The target was a DinB-like domain-containing protein from Chloroflexota.

Target sequence: MGVGTISNAVYDRIGGVLERALTGLTLEQLTTQPAGPESNPIGWVAWHLARTQDHNYSILLNKPSLWVEKKWHEQFNLPENTGTGNGDSLEIVRAFDPINSDMLLSYFKAARERSREFLDNLTEEDLDSPSPESMRERDQILKVTIARVTGDLMQHIGQIAYIRGLVDEHGWYGA

Starting binder sequence: MTEEEEANVERIRISMKRLAKVVEKAPEEEKPELLRLFRERKAIVTKYLPPEVKEEVEKELDEIEKKLES

A model of the two together, with the target as the first chain:
């Protein structure tokens, strides 16, 4: 049993919640701001979640992002040099086109294979190793990097779950 | 055109009109960047349009762009 087993279970749970939250949503529901005019739409948060997973785990694997390598940017009608959404103005967030739920879920599933690859091969000795140089301004040690990325994704799936209840109805999760 | 192609063309129209509304409502200092985004997305989405509708859709989007520039 590898040290990545618990983390993989967390990412699998994130995927399950994402699928339940997004399946069947219309473009209007994906783009509306039900928590207020300055809040993020569920479609943007879902894209940001997938894009962030792709970005971080591609760096950890020392591979080009799926965004570029598999041309996911074309699927979202965006250029290769699109960022992860961090720091985007509210207007850029409102301008985002999520395409549809299936596109968002497909990109998450592709990004999930990056995290699975990394975590399946993670050893206990790796945990105290230095993070990749590009990430060290934020985190010096690999285990801290993994915790930050996992925590960020957990925060976003929590946001998605909350927004989903505002969009349609309480109980979509199977209370 | 196939039903799938027709649905995609309609989705593109809806998406571009939504972006145009975002540009129109934005603060003046942000409109130049958002208009650049509109032009960029227009170029991307029109590249592979079915021949039957390509000219019509391009004309529609060009007219929207022109209004955003005024």
């Amino acid at each position: 049993m590898g040290v990545g087993t618990i983390s993989n279970a967390v990412y699998d749970r994130i995927g399950g919640v994402l699928e339940r939250a997004l399946t069947g949503l219309t473009l209007e529901q994906l783009t509306t701001q039900p928590a207020g005019p300055e809040s993020n739409p569920i479609g943007w948060v879902a894209w940001h979640l997938a894009r962030t997973q792709d970005h971080n785990y591609s760096i950890l694997l020392n591979k080009p992002s799926l965004w570029v390598e598999k041309k996911w940017h074309e699927q979202f009608n965006l250029p290769e040099n699109t960022g992860t959404g961090n720091g985007d103005s509210l207007e850029i967030v409102r301008a985002f086109d999520p395409i549809n739920s299936d596109m968002l879920l497909s990109y998450f599933k592709a990004a999930r294979e990056r995290s699975r690859e990394f975590l399946d091969n993670l050893t206990e000795e790796d945990l105290d190793s230095p993070s990749p140089e590009s990430m060290r301004e934020r985190d010096q040690i690999l285990k801290v990097t993994i915790a930050r990325v996992t925590g960020d994704l957990m925060q976003h799936i929590g946001q998605i779950a909350y927004i989903r209840g505002l969009v349609d109805e309480h109980g979509w999760y199977g209370a | 055109m196939t039903e799938e192609e027709e649905a995609n063309v309609e989705r593109i129209r809806i998406s571009m009109k939504r972006l145009a509304k975002v540009v129109e409502k934005a603060p003046e200092e942000e409109k130049p960047e958002l208009l650049r985004l509109f032009r960029e997305r227009k170029a991307i989405v029109t590249k592979y349009l079915p021949p039957e509708v390509k000219e019509e859709v391009e004309k529609e989007l060009d007219e929207i762009e022109k209004k955003l520039e005024s």

All structures and binding effects described here were predicted computationally, and none was measured.

## Mutant 1: E40L and V45L

Binder Glu40 and Val45, in helix 2, lay against target loop residues Pro79 and Asn77, respectively. In the E40L/V45L variant, the predicted interaction was greatly weakened. No reliable binding mode emerged, leaving the cause uncertain, and the parent sequence was kept.

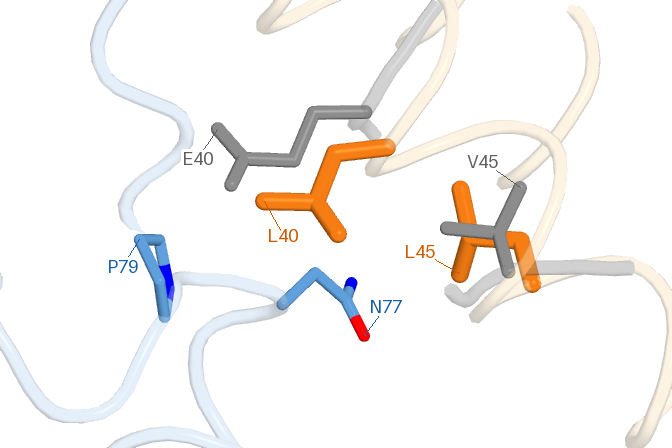
E40L and V45L near target Asn77 and Pro79, with old side chains gray, new ones orange and target residues blue. Dashes in these pictures mark polar contacts in a single prediction; the text counts only contacts that most of the models share.

## Mutant 2: E33V and I44T

In binder helix 2, Glu33 grazed target Ile92, while Ile44 rested against target Asn77 and Leu78. As a variant of the parent sequence, E33V/I44T was predicted to be a much weaker binder. Val33 still grazed Ile92, but Thr44 lost Leu78, and binder Glu40 lost target Pro79. The smaller, more polar threonine may have covered this loop less well.

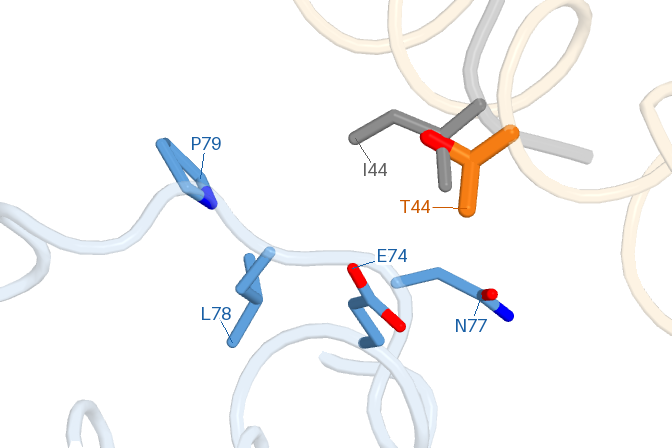
I44T with target Glu74, Asn77, Leu78 and Pro79.

## Mutant 3: R11Y and E30D

Binder Arg11, in helix 1, formed a salt bridge with target Asp97 and contacted Ile99; binder Glu30, in helix 2, lay against the like-charged target Glu91. With R11Y/E30D, predicted binding became much worse. The binder could not be placed reliably. Tyrosine could not form the salt bridge and aspartate kept the negative charge, but their effects were not separated.

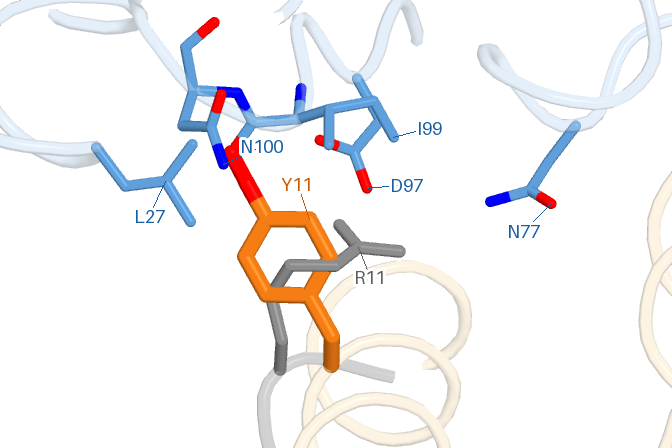
R11Y with target Asn77, Asp97 and Ile99.

## Mutant 4: R18E and L19S

In binder helix 1, Arg18 contacted target Thr31 and hydrogen-bonded to the Phe96 backbone, while Leu19 covered target Ala95. In the R18E/L19S variant, the modelled interaction was severely weakened. No dependable complex resulted. Glutamate cannot donate arginine's hydrogen bond and serine offers little nonpolar surface, so either may have contributed.

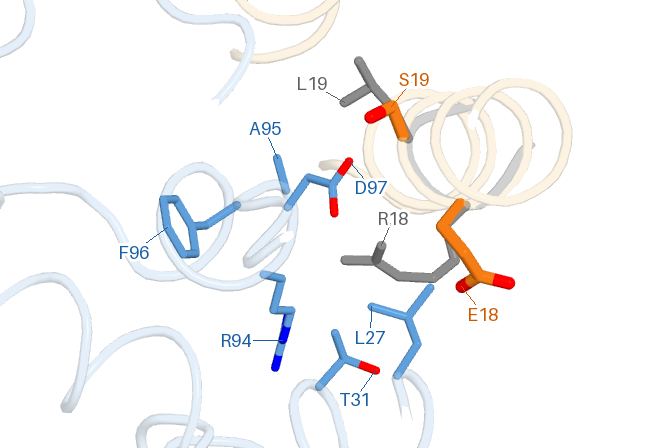
R18E and L19S, overlaid on the parent's pose, with target Thr31, Ala95 and Phe96.

## Mutant 5: R11F and P27H

Binder Arg11 paired with target Asp97, and binder Pro27, in the loop between helices 1 and 2, touched target Glu91. The R11F/P27H variant was predicted to be a far weaker binder. Its position on the target was unresolved, possibly reflecting the loss of arginine's charge or proline's rigidity.

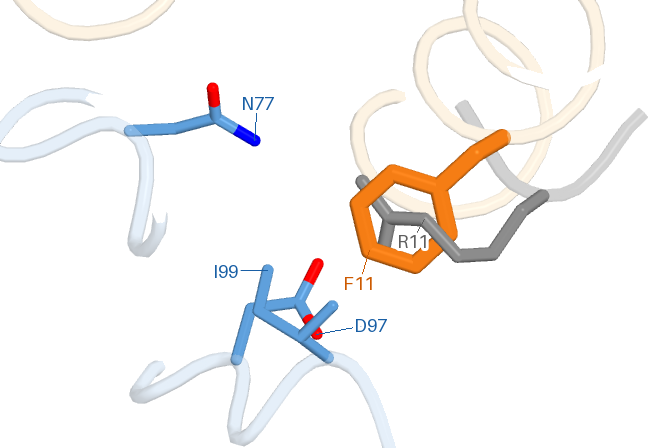
R11F with target Asn77, Asp97 and Ile99.

## Mutant 6: A26S and L34V

Binder Ala26, in the same loop, brushed target Glu91, and binder Leu34, in helix 2, rested against it. With A26S/L34V, predicted binding improved, and this mutant became the parent sequence. Both new residues kept those contacts. Binder Leu37 gained target Ile92 and binder Ile44 gained target Pro79, while binder Pro27 eased away from Glu91. The smaller valine may have let helix 2 settle against the target, although neither mutation was tested alone.

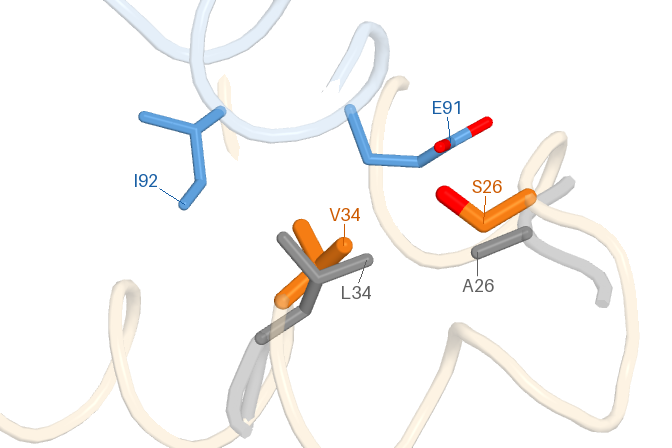
A26S and L34V with target Glu91 and Ile92.

## Mutant 7: Y48K

Binder Tyr48, in helix 2, had no persistent target contact. In the Y48K variant, the predicted interaction was strengthened, and the mutation was carried forward. Lys48 hydrogen-bonded to target Asn77 and the backbone of target Glu74. Its flexible, amine-tipped side chain probably reached acceptors that the rigid tyrosine could not.

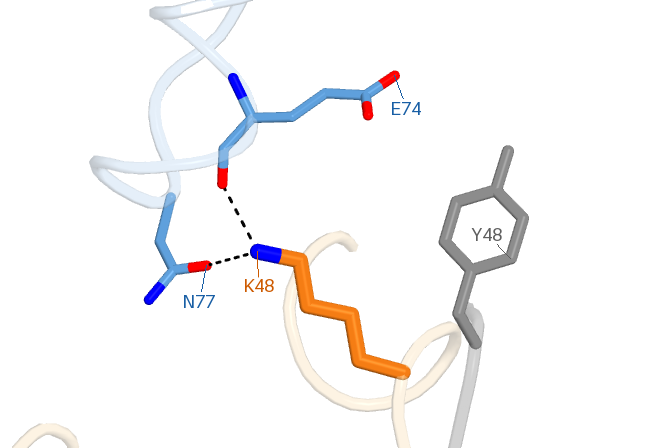
Y48K with target Glu74 and Asn77.

## Mutant 8: R18K and V45L

Binder Arg18 now lay against target Thr31 and hydrogen-bonded to it, while binder Val45 contacted target Asn77. Relative to the parent sequence, R18K/V45L was computed to be a much weaker binder. Leu45 retained Asn77, but Lys18 only skimmed target Leu27 and Thr31. Positive charge alone may not replace arginine's reach and hydrogen bonding, although V45L, shared with mutant 1, could also have been responsible.

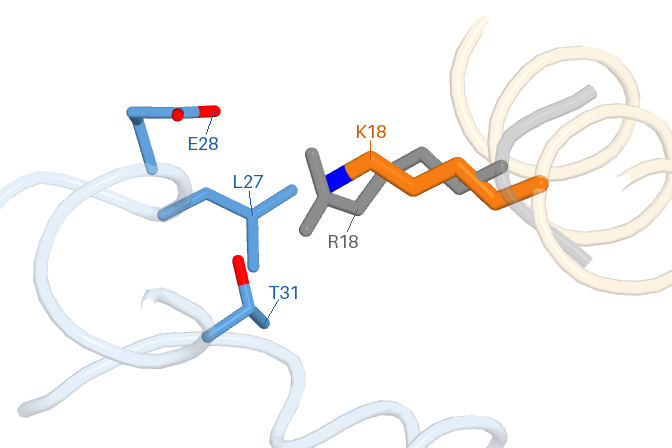
R18K with target Leu27, Glu28 and Thr31.

## Mutant 9: E33Y and V45T

Binder Glu33 lightly touched target Ile92, and binder Val45 adjoined target Asn77. For E33Y/V45T, predicted binding worsened sharply. Tyr33 made fuller contact with Ile92 and Thr45 kept Asn77, but binder Val22, in helix 1, lost target Ala95. The aromatic ring may have shifted the binder, or threonine may have been too polar.

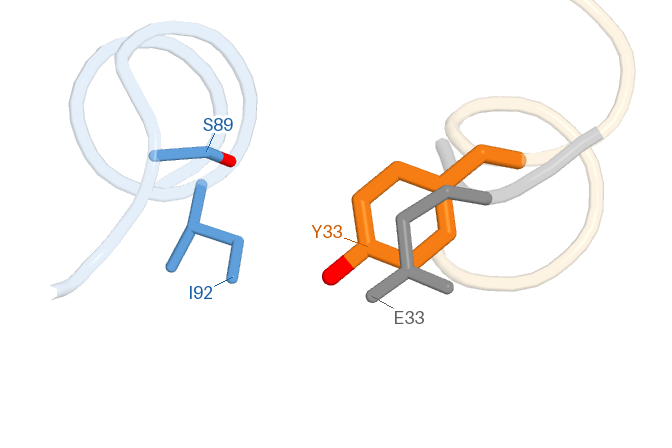
E33Y with target Ser89 and Ile92.

## Mutant 10: P27N and E40N

Binder Pro27 grazed target Glu91, and binder Glu40 lay against target Pro79. In the P27N/E40N variant, the predicted interaction was weakened. Asn40 kept Pro79, whereas Asn27 made no lasting contact. A looser binder loop was one possible cause, though the contacts explained little.

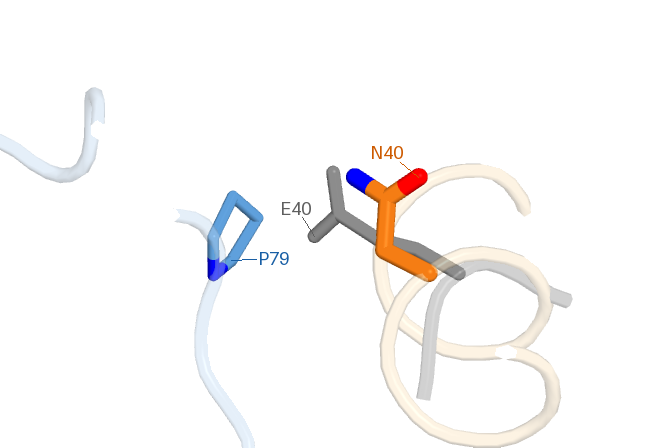
E40N with target Pro79.

## Mutant 11: K59R

Binder Lys59, in helix 3, made no steady target contact. As a variant of the parent sequence, K59R was predicted to be about equally effective, and it was not retained. Arg59 likewise stayed clear of the target, as suited a conservative exchange outside the interface.

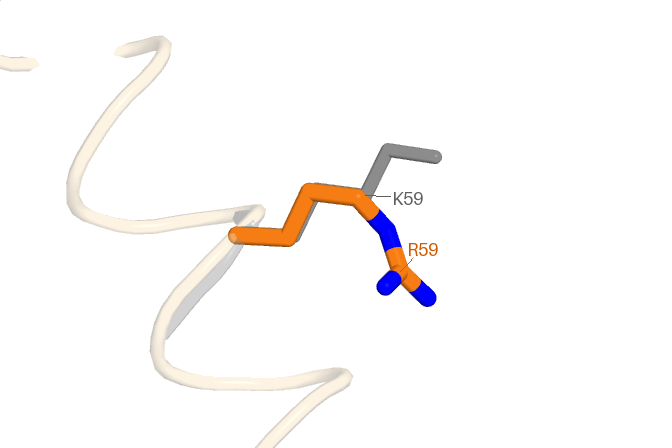
K59R, with no target residue close enough to be drawn.

## Mutant 12: R41L and I44L

In binder helix 2, Arg41 hydrogen-bonded to the backbone of target Ala95, and Ile44 spanned target Asn77, Leu78 and Pro79. With R41L/I44L, modelled binding became far worse. No well-defined complex was obtained. Leucine could not supply the hydrogen bond at position 41, and its different branching may have fitted poorly at position 44.

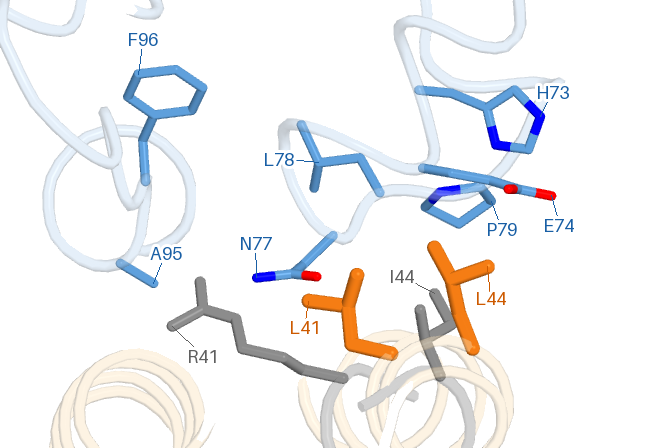
R41L and I44L with target Asn77, Leu78, Pro79 and Ala95.

## Mutant 13: R11F and S15L

In binder helix 1, Arg11 by now only brushed target Ile99, while Ser15 hydrogen-bonded to target Asp97. In the R11F/S15L variant, the predicted interaction was greatly weakened. The binder's placement was uncertain. Replacing a small hydroxyl group with bulky hydrocarbon may have left Asp97 without a partner, though R11F could also have contributed.

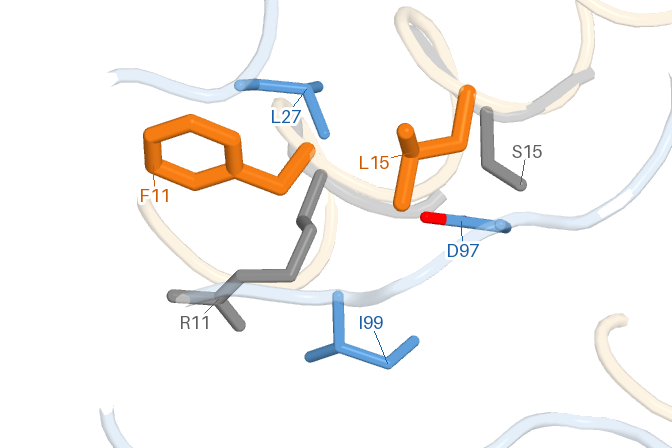
R11F and S15L, overlaid on the parent's pose, with target Leu27, Asp97 and Ile99.

## Mutant 14: S26E and I44M

Binder Ser26 skimmed target Glu91, and binder Ile44 covered target Asn77 through Pro79. The S26E/I44M variant was predicted to be a weaker binder than the parent sequence. Glu26 formed a salt bridge with target Arg94 but also lay against the acidic Glu91, while Met44 lost Pro79. Charge repulsion or poorer loop coverage may have outweighed the new bridge.

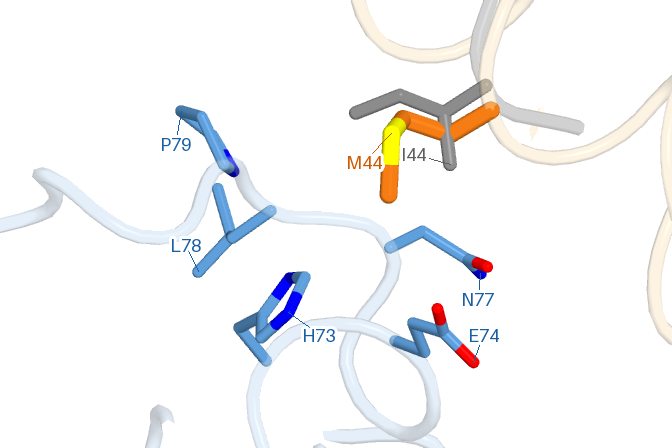
I44M with target Asn77, Leu78 and Pro79.

## Mutant 15: E30K and L37A

In binder helix 2, Glu30 still adjoined the like-charged target Glu91, and Leu37 contacted target Ile92. With E30K/L37A, predicted binding improved, and this mutant became the parent sequence. Lys30 stayed against Glu91, Ala37 only grazed Ile92, and binder Glu33 gained a hydrogen bond to target Ser89. Relief of repulsion plausibly helped, consistent with the acidic Asp30 bringing no evident benefit in mutant 3, but the two mutations were not separated.

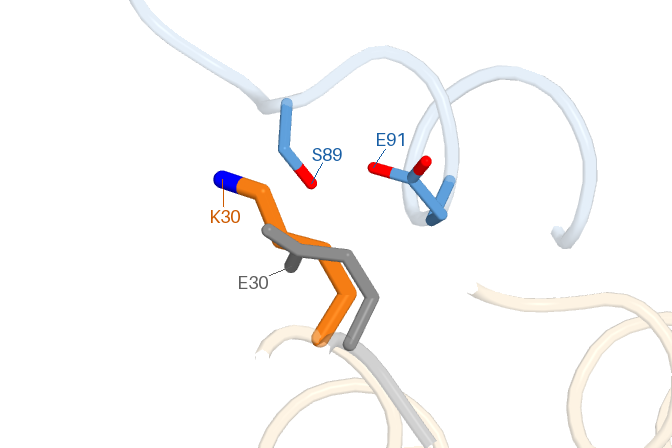
E30K with target Ser89 and Glu91.

## Mutant 16: P27R and R41L

Binder Pro27 again rested against target Glu91, and binder Arg41 bonded to the target Ala95 backbone. In the P27R/R41L variant, the modelled interaction was severely weakened. As in mutant 12, no reliable binding mode emerged, suggesting that Arg41's hydrogen bond mattered, although the proline was also lost.

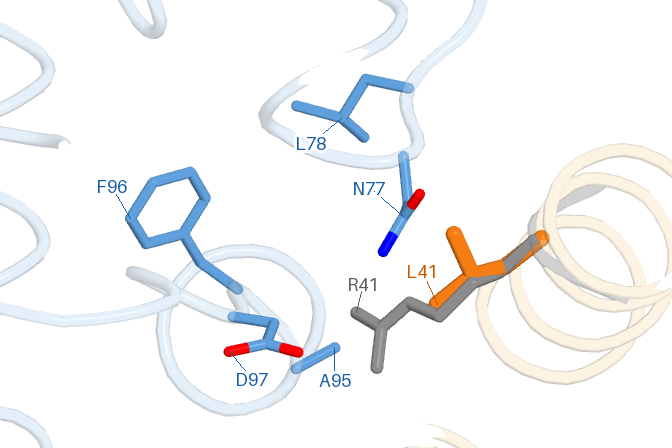
R41L, overlaid on the parent's pose, with target Ala95, Phe96 and Asp97.

## Final design and target preferences

The best design, mutant 15, carried A26S, E30K, L34V, L37A and Y48K. It had a confidently modelled interface and was predicted to bind far better than the starting design.

Final binder sequence: MTEEEEANVERIRISMKRLAKVVEKSPEEKKPEVLRAFRERKAIVTKKLPPEVKEEVEKELDEIEKKLES

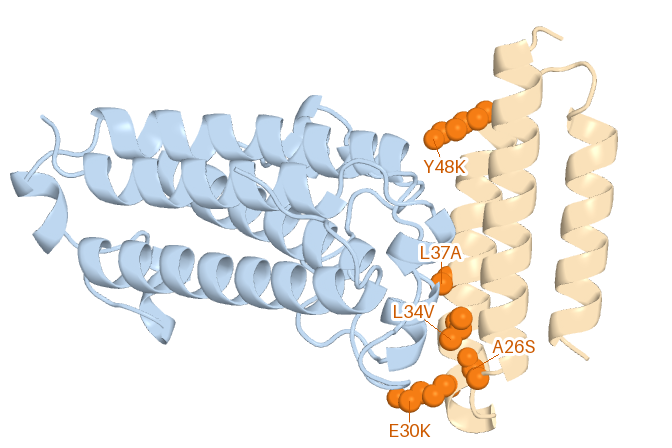
The final complex, with the target pale blue, the binder pale orange and side chains differing from the start as orange spheres.

The predictions favored hydrogen-bond donors along target residues 94 to 97: binder Ser15 for Asp97, Arg18 for the Arg94 and Phe96 backbones, and Arg41 for the Ala95 backbone. Nonpolar binder Leu19 and Val22 covered Ala95. Near target Glu91 and Ile92, the favored binder combination was Pro27, a positive Lys30 and compact side chains at 26, 34 and 37, with Glu33 bonding to target Ser89. Target loop residues 77 to 79 suited the β-branched, nonpolar binder Ile44 and Val45, alongside Glu40. Binder Lys48, reaching target Glu74 and Asn77, gave the only gain attributable to a single mutation.

The predictions disfavored acidic binder residues beside target Glu91, aromatic residues at position 11, loss of the hydrogen-bond donors, and replacement of Pro27, Ile44 or Val45. These cautions all came from paired mutations, so each remained an inference.